# Designing an antibody against a DUF3016 protein

The surface covered by this antibody combines helices and loops, with hydrophobic patches, a run of acidic residues and exposed backbone available for hydrogen bonding. It belongs to a DUF3016 domain-containing protein from Oceanospirillales.

Target sequence: MKTHPVFTIVALMFVLFWPSHSFAADCLAERFPDRFHTEQQIRDLVQPVLPVYKRINKRKTLVLETVSVSRDGCDLSLTFHGKLKRKIRKDPSATVVMKTTMGVDDLCVLEDLRVSHVNISSTPGWVDNWVRDKANDIVKEQFTGKCLSIGS

Starting antibody Fv: VH: QVQLQQPGAELVKPGTSMKLSCKASGYTFTIHTMHWVKQRPGQGLEWIGMINPSYGYTKYNENFKSKATLTVDKSSSTAYMQFSSLTSEDSAVYYCVRIEPPTLQTNEYKAYWGQGTTLTVSS VL: DIVLTQSPASLAVSLGQRATISCRASESVYKYRINYMHWYQQKPGQPPKLLIFRASNLASGIPVRFSGSGSRTDFTLTINPVEADDVATYYCHQTASYPRTFGSGTKLEIK

In silico complex, binder last:
Amino acid sequence: MKTHPVFTIVALMFVLFWPSHSFAADCLAERFPDRFHTEQQIRDLVQPVLPVYKRINKRKTLVLETVSVSRDGCDLSLTFHGKLKRKIRKDPSATVVMKTTMGVDDLCVLEDLRVSHVNISSTPGWVDNWVRDKANDIVKEQFTGKCLSIGS
Amino acid sequence: QVQLQQPGAELVKPGTSMKLSCKASGYTFTIHTMHWVKQRPGQGLEWIGMINPSYGYTKYNENFKSKATLTVDKSSSTAYMQFSSLTSEDSAVYYCVRIEPPTLQTNEYKAYWGQGTTLTVSS
Amino acid sequence: DIVLTQSPASLAVSLGQRATISCRASESVYKYRINYMHWYQQKPGQPPKLLIFRASNLASGIPVRFSGSGSRTDFTLTINPVEADDVATYYCHQTASYPRTFGSGTKLEIK
């Protein structure tokens, strides 16, 4: 049995990825797949932190209320559902997708957090730069450097 | 209360191998990593490596890769560092350290240190 | 390897005054909006004790007269006011990359 489960992307054969650095091989999910947290377990760790609030400006507050989790190896997509609270108009729904990697450093720390998608139901397909910036702020403030408990 | 119990002192001859122990209590042993740190008399601290007790995953300081092997015994909640071929340069205090980074529920970073084992390598 | 350079190597401070200890990293320890720099206190015959984590956060049970500041490569531990119990060696420690490394230490004395 190989002790170095390098799952080189054979289908991508032209991508100059390997020579750059060591990569994904440090992720526990790829090395020990039967011991990695399920999407439901990750959701159960994240959901209790919600709701979280971030003021956009004097009139609008982004509220993230629930989360769903999608996992591909050590890469996580956390889809937050909530609303954009407004003083004058009804509160449209909001969806924020955060991409992150479960870190190999101390085995549980979330790293490389970024917002990949924001949707506000009152303006589908178009989002104010301020809303996107504040969505980035809230996910980074809340989740950067936090440990998901692995194992038990 | 979290405790890491290490023997106070060990006296050994050059050229032998031995295993230093670090017995953990007061927490679930398998959740967080165990680190090992060397401190020579009157000198600074040097990180040796770490082990995840759940999976046995290790990382080593390159300077110690040929000198030390980190293992765990889950049934006794004990971490070990085994030395190969001891020399006088290995005489030092050795600490085991449990690191608990902040979680989603807490914003506390905790570092629990054993009291250290003073290893003396002497003919 | 990230080399941590502390200065001064030793200092003597009068009781009630301010002590300032510097740590410079050879590479940035800043990742994803966090500075992975920590400060430890060590007294003779004892293991190190965590004072400050992630540059500026006070560890549980540590008096507020300890504080940390700085970013990326330049970090400072401040003790104000200095008390007799603060006689110790202080180390900075980075966890941004492997191998983990420590500063060379700063010995604090009361003059």
């Amino acid at each position: 049995m190989k002790t170095h489960p390098v799952f080189t992307i054979v289908a991508l054969m032209f991508v100059l990825f390997w020579p750059s650095h060591s990569f994904a091989a440090d992720c526990l999910a790829e090395r020990f797949p039967d011991r990695f947290h399920t999407e439901q377990q990750i959701r159960d760790l994240v959901q209790p932190v919600l709701p979280v609030y971030k003021r956009i400006n004097k009139r609008k507050t982004l509220v993230l209320e629930t989360v769903s989790v999608s996992r591909d190896g050590c890469d996580l997509s956390l889809t937050f559902h909530g609303k954009l609270k407004r003083k004058i108009r009804k509160d449209p729904s909001a969806t924020v997708v955060m991409k992150t990697t479960m870190g190999v450093d101390d085995l549980c720390v979330l790293e490389d957090l970024r917002v990949s998608h924001v949707n506000i139901s009152s303006t589908p397909g178009w989002v104010d730069n301020w809303v996107r910036d504040k969505a980035n702020d809230i996910v980074k403030e809340q989740f950067t450097g936090k440990c998901l408990s692995i194992g038990s | 209360q979290v405790q890491l119990q290490q023997p106070g002192a060990e006296l050994v001859k050059p050229g032998t191998s031995m295993k230093l122990s670090c017995k953990a209590s007061g927490y679930t042993f398998t959740i967080h990593t165990m680190h090992w740190v060397k401190q020579r008399p009157g000198q600074g601290l040097e990180w040796i490596g770490m082990i995840n007790p759940s999976y046995g995953y290790t990382k080593y300081n390159e300077n110690f890769k040929s000198k030390a092997t980190l293992t765990v015994d889950k049934s006794s909640s004990t971490a070990y560092m085994q030395f190969s071929s001891l020399t006088s340069e290995d005489s030092a205090v050795y600490y085991c350290v449990r690191i608990e980074p902040p979680t989603l529920q807490t914003n506390e970073y905790k570092a629990y240190w054993g009291q250290g084992t003073t290893l003396t390598v002497s003919s | 390897d990230i080399v941590l350079t502390q200065s001064p190597a030793s200092l003597a401070v009068s009781l009630g005054q301010r002590a300032t200890i510097s740590c410079r990293a050879s590479e940035s320890v800043y990742k994803y909006r966090i500075n992975y720099m920590h400060w430890y206190q060590q007294k003779p015959g004892q293991p190190p004790k965590l004072l400050i984590f992630r540059a500026s956060n006070l560890a549980s049970g540590i008096p507020v007269r300890f504080s940390g500041s700085g970013s990326r490569t330049d970090f400072t531990l401040t003790i104000n006011p200095v008390e007799a119990d603060d006689v110790a060696t202080y180390y900075c420690h980075q966890t941004a990359s492997y191998p983990r490394t420590f500063g060379s230490g700063t010995k604090l004395e009361i003059k």

H: and L: mark the antibody's heavy and light chains, each numbered sequentially, and unprefixed residues belong to the target. All structures and outcomes here are computed predictions, untested by experiment.

## Round 1

L:Y32I makes no appreciable difference to predicted binding. The tyrosine rests against Glu111 and Asp112, whereas isoleucine lies against Lys140 and Thr144. One set of contacts may simply compensate for the other. The starting design remains the current lead.

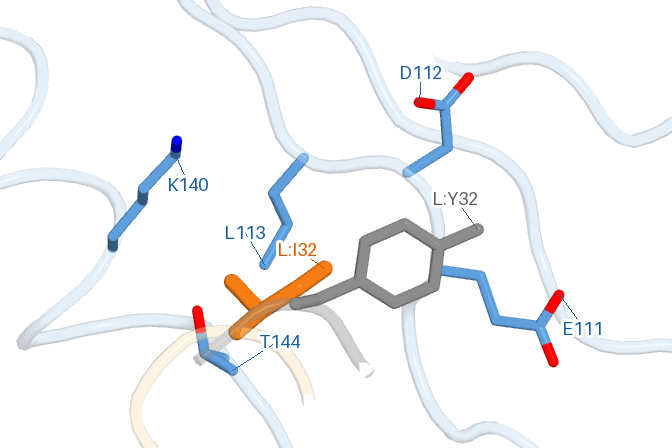
L:Y32I near Glu111, Asp112, Lys140 and Thr144, with the old side chain gray, the new one orange and target residues blue. Dashes in these pictures mark polar contacts in a single prediction; the text counts only contacts that most of the models share.

## Round 2

The variant with H:T33N, H:N52R, H:T103W and L:Y98R is predicted to be a far weaker binder than the current lead. The original heavy-chain residues only graze Asp106, Leu107, Lys146 and Cys147, while L:Tyr98 leans on Asp105. Larger side chains may crowd the interface, but no reliable complex emerges to show this. The set is discarded.

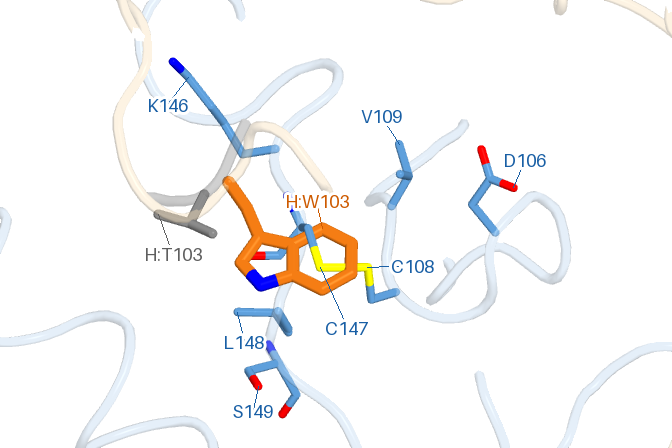
H:T103W laid onto the earlier pose, near Lys146, Cys147 and Leu148.

## Round 3

With H:P101L, H:T106S, L:R33G and L:I34L, modelled binding strength seems higher than for the current lead. In CDR-H3, H:Leu101 keeps proline's contact with Cys147 and exchanges Val109 for Asp106, while nearby H:Thr103 gains a backbone hydrogen bond to Lys146. Removing a rigid proline may let the loop settle against the target.

H:Ser106 still skims Lys146, L:Leu34 still meets Thr144, and L:Gly33 gives up arginine's contact with Lys140. No substitution can be credited alone, and all four carry forward.

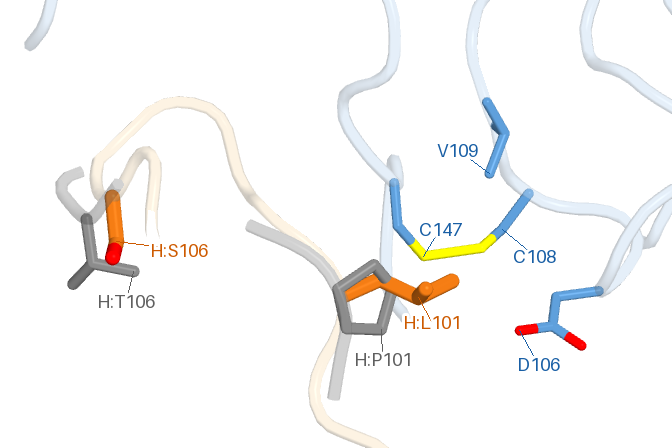
H:P101L and H:T106S, shown with Asp106, Val109 and Cys147.

## Round 4

Together, H:T103R, H:S106R, L:K31S and L:Y32K make predicted binding much weaker. Both arginines replace residues beside Lys146, so charge repulsion is plausible. L:Lys31 has no stable contact to lose, but the ring against Glu111 and Asp112 is removed. The variant cannot be placed with confidence, leaving the cause uncertain, and the lead stands.

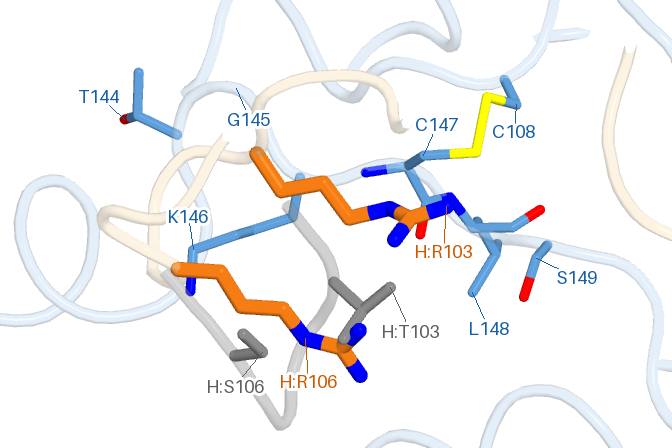
H:T103R and H:S106R superimposed on the earlier pose, near Gly145, Lys146 and Cys147.

## Round 5

Set against the current lead, the variant with H:I31R, H:S54T, H:Y55W and H:T103V is expected to bind far more weakly. In the lead, H:Tyr55 nestles against Leu28, Phe32 and Arg35, and H:Thr103 hydrogen-bonds to Lys146. H:Ile31 and H:Ser54 only brush Ser149 and Arg35, respectively. Tryptophan may be too bulky here, although without a dependable structure that is conjecture. None is kept.

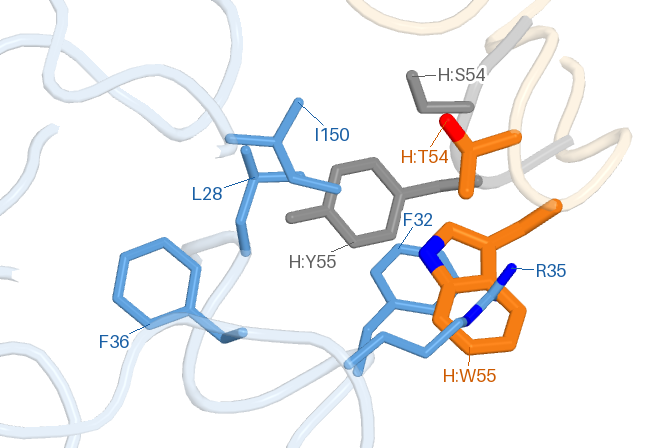
H:Y55W and H:S54T laid onto the earlier pose, near Leu28, Phe32 and Arg35.

## Round 6

Computed binding strength for L:Y36K seems level with the current lead. Tyrosine's hydrogen bond to Glu111 becomes a salt bridge, but H:Lys74 now sits near the similarly charged Arg35. Pairing charges also means stripping water from them, which may cancel the benefit. The tyrosine stays.

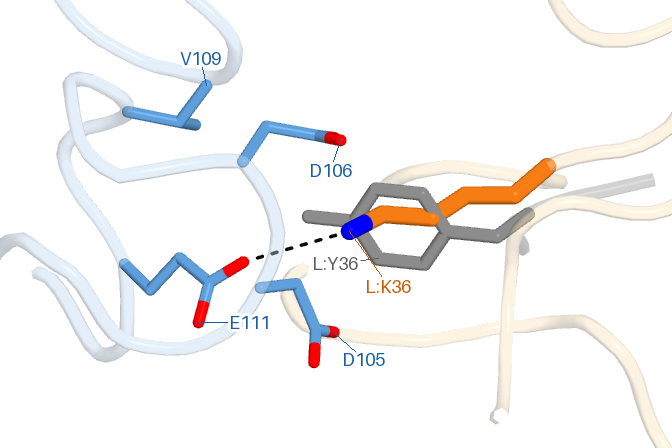
L:Y36K with Asp105, Asp106 and Glu111.

## Round 7

Combining H:S54W, H:Y57I, H:P102D and H:T103M makes modelled binding far weaker. In the lead, H:Tyr57 covers Arg31, Phe32 and Leu107, while H:Pro102 and H:Thr103 make backbone hydrogen bonds with Cys147 and Lys146. Both patches may be disturbed, but the variant has no trustworthy pose to inspect. The lead is unchanged.

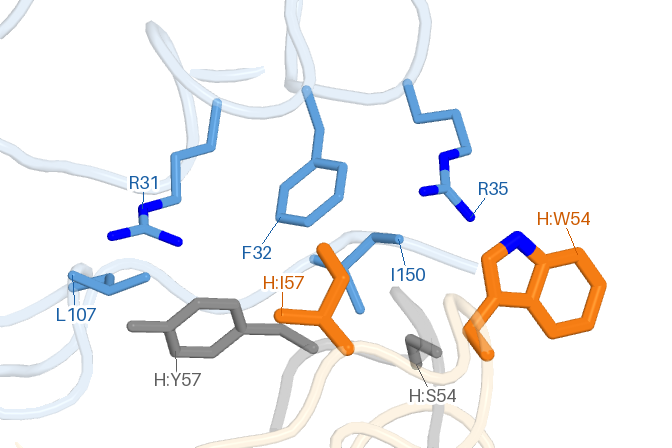
H:S54W and H:Y57I overlaid on the earlier pose, near Arg31, Phe32, Arg35 and Leu107.

## Round 8

The variant with H:T58A and L:Y98S is a stronger predicted binder than the current lead. Neither new side chain touches the target consistently, and of the old pair only L:Tyr98 does, lightly, at Val104, Asp105 and Asp106.

Elsewhere, H:Asn52 gains a hydrogen bond to the Ile150 backbone, H:Tyr55 reaches Asp106 and H:Tyr57 reaches Leu28, while L:Tyr36 loses its bond to Glu111. The benefit may therefore be indirect, through a reseating of CDR-H2. Both substitutions carry forward.

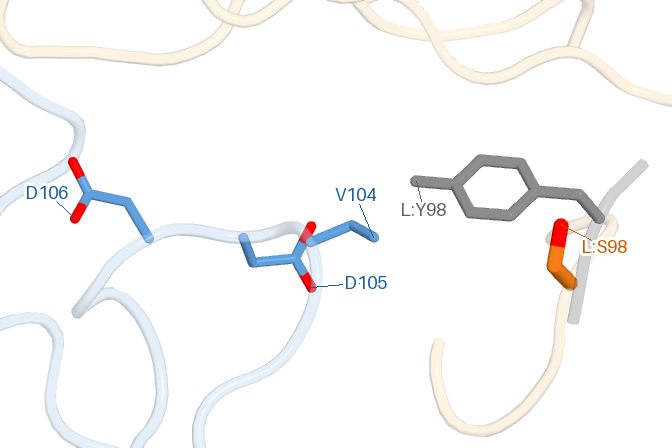
L:Y98S beside Val104, Asp105 and Asp106.

## Round 9

With H:N52S and H:S106P, predicted binding strength seems far lower than for the current lead. Serine may be too short to keep asparagine's bond to Ile150, and proline could distort CDR-H3 near Lys146. No reliable complex is available to separate these explanations, and both substitutions are dropped.

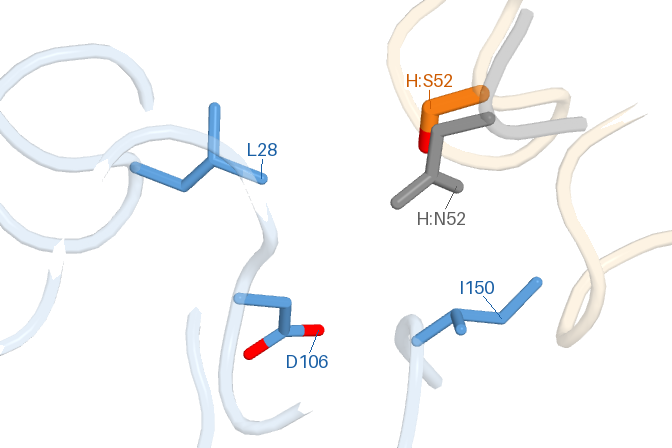
H:N52S laid onto the earlier pose, with Leu28, Asp106 and Ile150.

## Round 10

H:Y55V makes predicted binding stronger. Tyrosine spreads across Leu28, Phe32, Arg35 and Asp106, hydrogen-bonding to the last, whereas valine sits against Phe32 and Phe36. Its neighbour H:Ser54 trades contacts with Gly151 and Ser152 for a hydrogen bond to Arg35 and packing against Phe36, and H:Met50 meets Leu107.

A compact hydrophobic side chain appears to suit the phenylalanines while leaving room for the surrounding loop. This variant becomes the current lead.

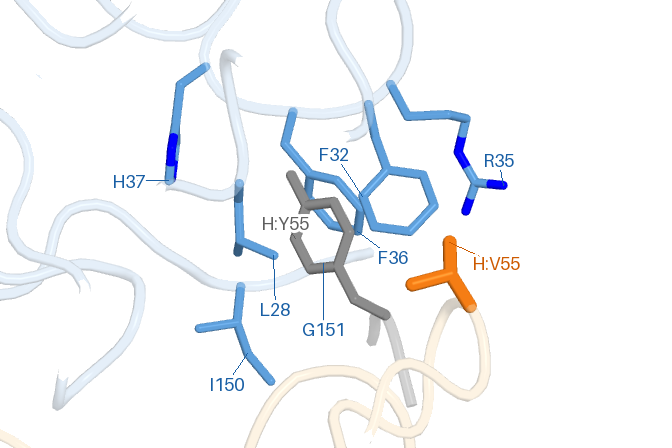
H:Y55V among Leu28, Phe32, Arg35 and Phe36.

## Round 11

Compared with the current lead, the variant with H:V55F and L:R100H is modelled as a weaker binder. Phenylalanine keeps valine's partners and adds Leu28 and Arg35, but H:Asn52 and H:Ser54 lose their hydrogen bonds. Histidine forfeits arginine's salt bridge with Asp106 and its bond to the Asp105 backbone. Either substitution could be responsible, and neither is kept.

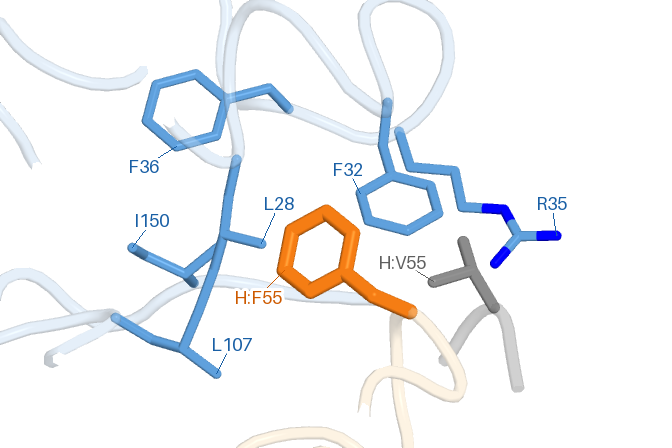
H:V55F with Leu28, Phe32, Arg35 and Phe36.

## Round 12

For H:Y57F with L:Y32N, expected binding strength is about level with the current lead. Phenylalanine loses the hydrogen bond to Arg31 but still covers Arg31, Phe32 and Leu107, suggesting that the ring matters more than the hydroxyl. Asparagine stays against Glu111 and hydrogen-bonds to the Asp112 backbone. The lead is retained.

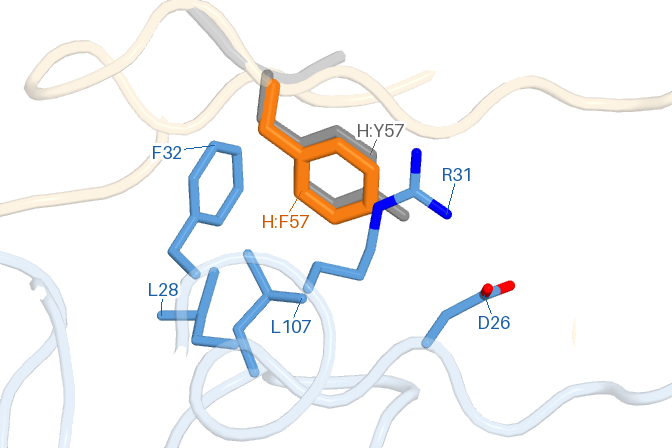
H:Y57F beside Arg31, Phe32 and Leu107.

## Round 13

L:Y32R makes computed binding much weaker. Arginine keeps the contacts with Glu111 and Asp112 and adds a salt bridge to Asp106. However, H:Leu101 leaves Asp106, and the hydrogen bonds from H:Asn52 to Ile150 and H:Thr103 to Lys146 disappear. A locally attractive charge pair may thus pull the wider interface out of alignment. The tyrosine remains.

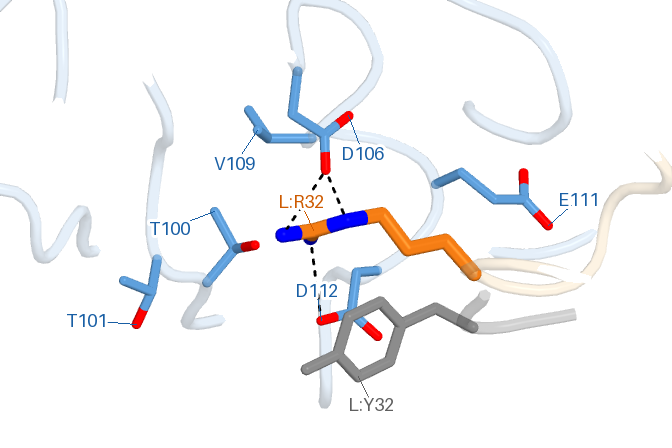
L:Y32R near Asp106, Glu111 and Asp112.

## Round 14

The variant with H:T33I, H:V55T, H:P102E and L:R100G is predicted to be a far weaker binder than the current lead. It adds bulk near Leu107 and Ile150, puts a polar group by Phe32 and Phe36, replaces the proline paired with Cys147 and removes the salt bridge to Asp106. Its placement is too uncertain to single out a cause, and it is set aside.

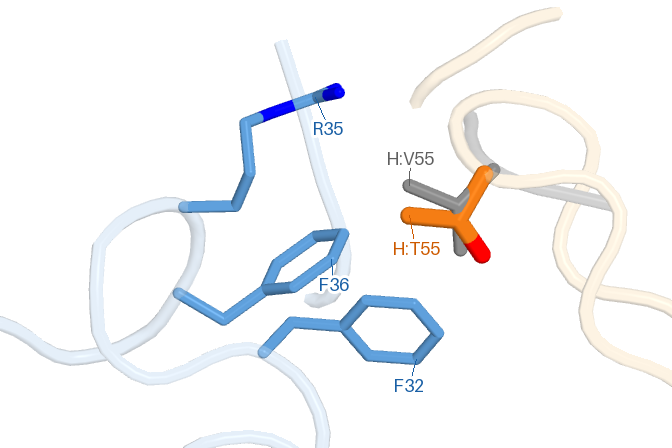
H:V55T overlaid on the earlier pose, near Phe32, Arg35 and Phe36.

## What this target wants

The best design overall comes from round 10 and is predicted to bind far more strongly than the start. It carries H:Y55V, H:T58A, H:P101L, H:T106S, L:R33G, L:I34L and L:Y98S.

Final sequence: VH: QVQLQQPGAELVKPGTSMKLSCKASGYTFTIHTMHWVKQRPGQGLEWIGMINPSVGYAKYNENFKSKATLTVDKSSSTAYMQFSSLTSEDSAVYYCVRIELPTLQSNEYKAYWGQGTTLTVSS VL: DIVLTQSPASLAVSLGQRATISCRASESVYKYGLNYMHWYQQKPGQPPKLLIFRASNLASGIPVRFSGSGSRTDFTLTINPVEADDVATYYCHQTASSPRTFGSGTKLEIK

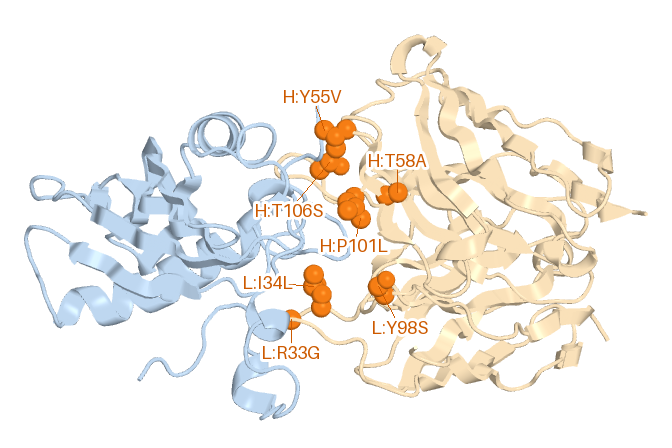
The whole final complex, with the target pale blue, the binder pale orange and side chains that differ from the start as orange spheres.

In CDR-H3, the predictions favor a loop that follows the target's backbone, with H:Leu101, H:Pro102 and H:Thr103 along Lys146 and Cys147. Hydrophobic H:Leu104 lies against Leu45, Val46, Val49, Phe143 and Leu148, though no round tests it. In CDR-H2, they favor compact, nonpolar H:Val55 against Phe32 and Phe36, an aromatic ring at H:57, and hydrogen bonds from H:Asn52 and H:Ser54.

On the light chain, the favored design meets the acidic loop with L:Lys31 and L:Arg100, yet extra positive charge is no sure gain: L:32 accepts tyrosine, isoleucine or asparagine but fares badly with arginine. More tentatively, since those substitutions come in groups, the predictions argue against replacing H:Asn52, H:Pro102, H:Thr103 or L:Arg100. Above all, they favor avoiding new contacts that cost the hydrogen bonds to Lys146 and Ile150.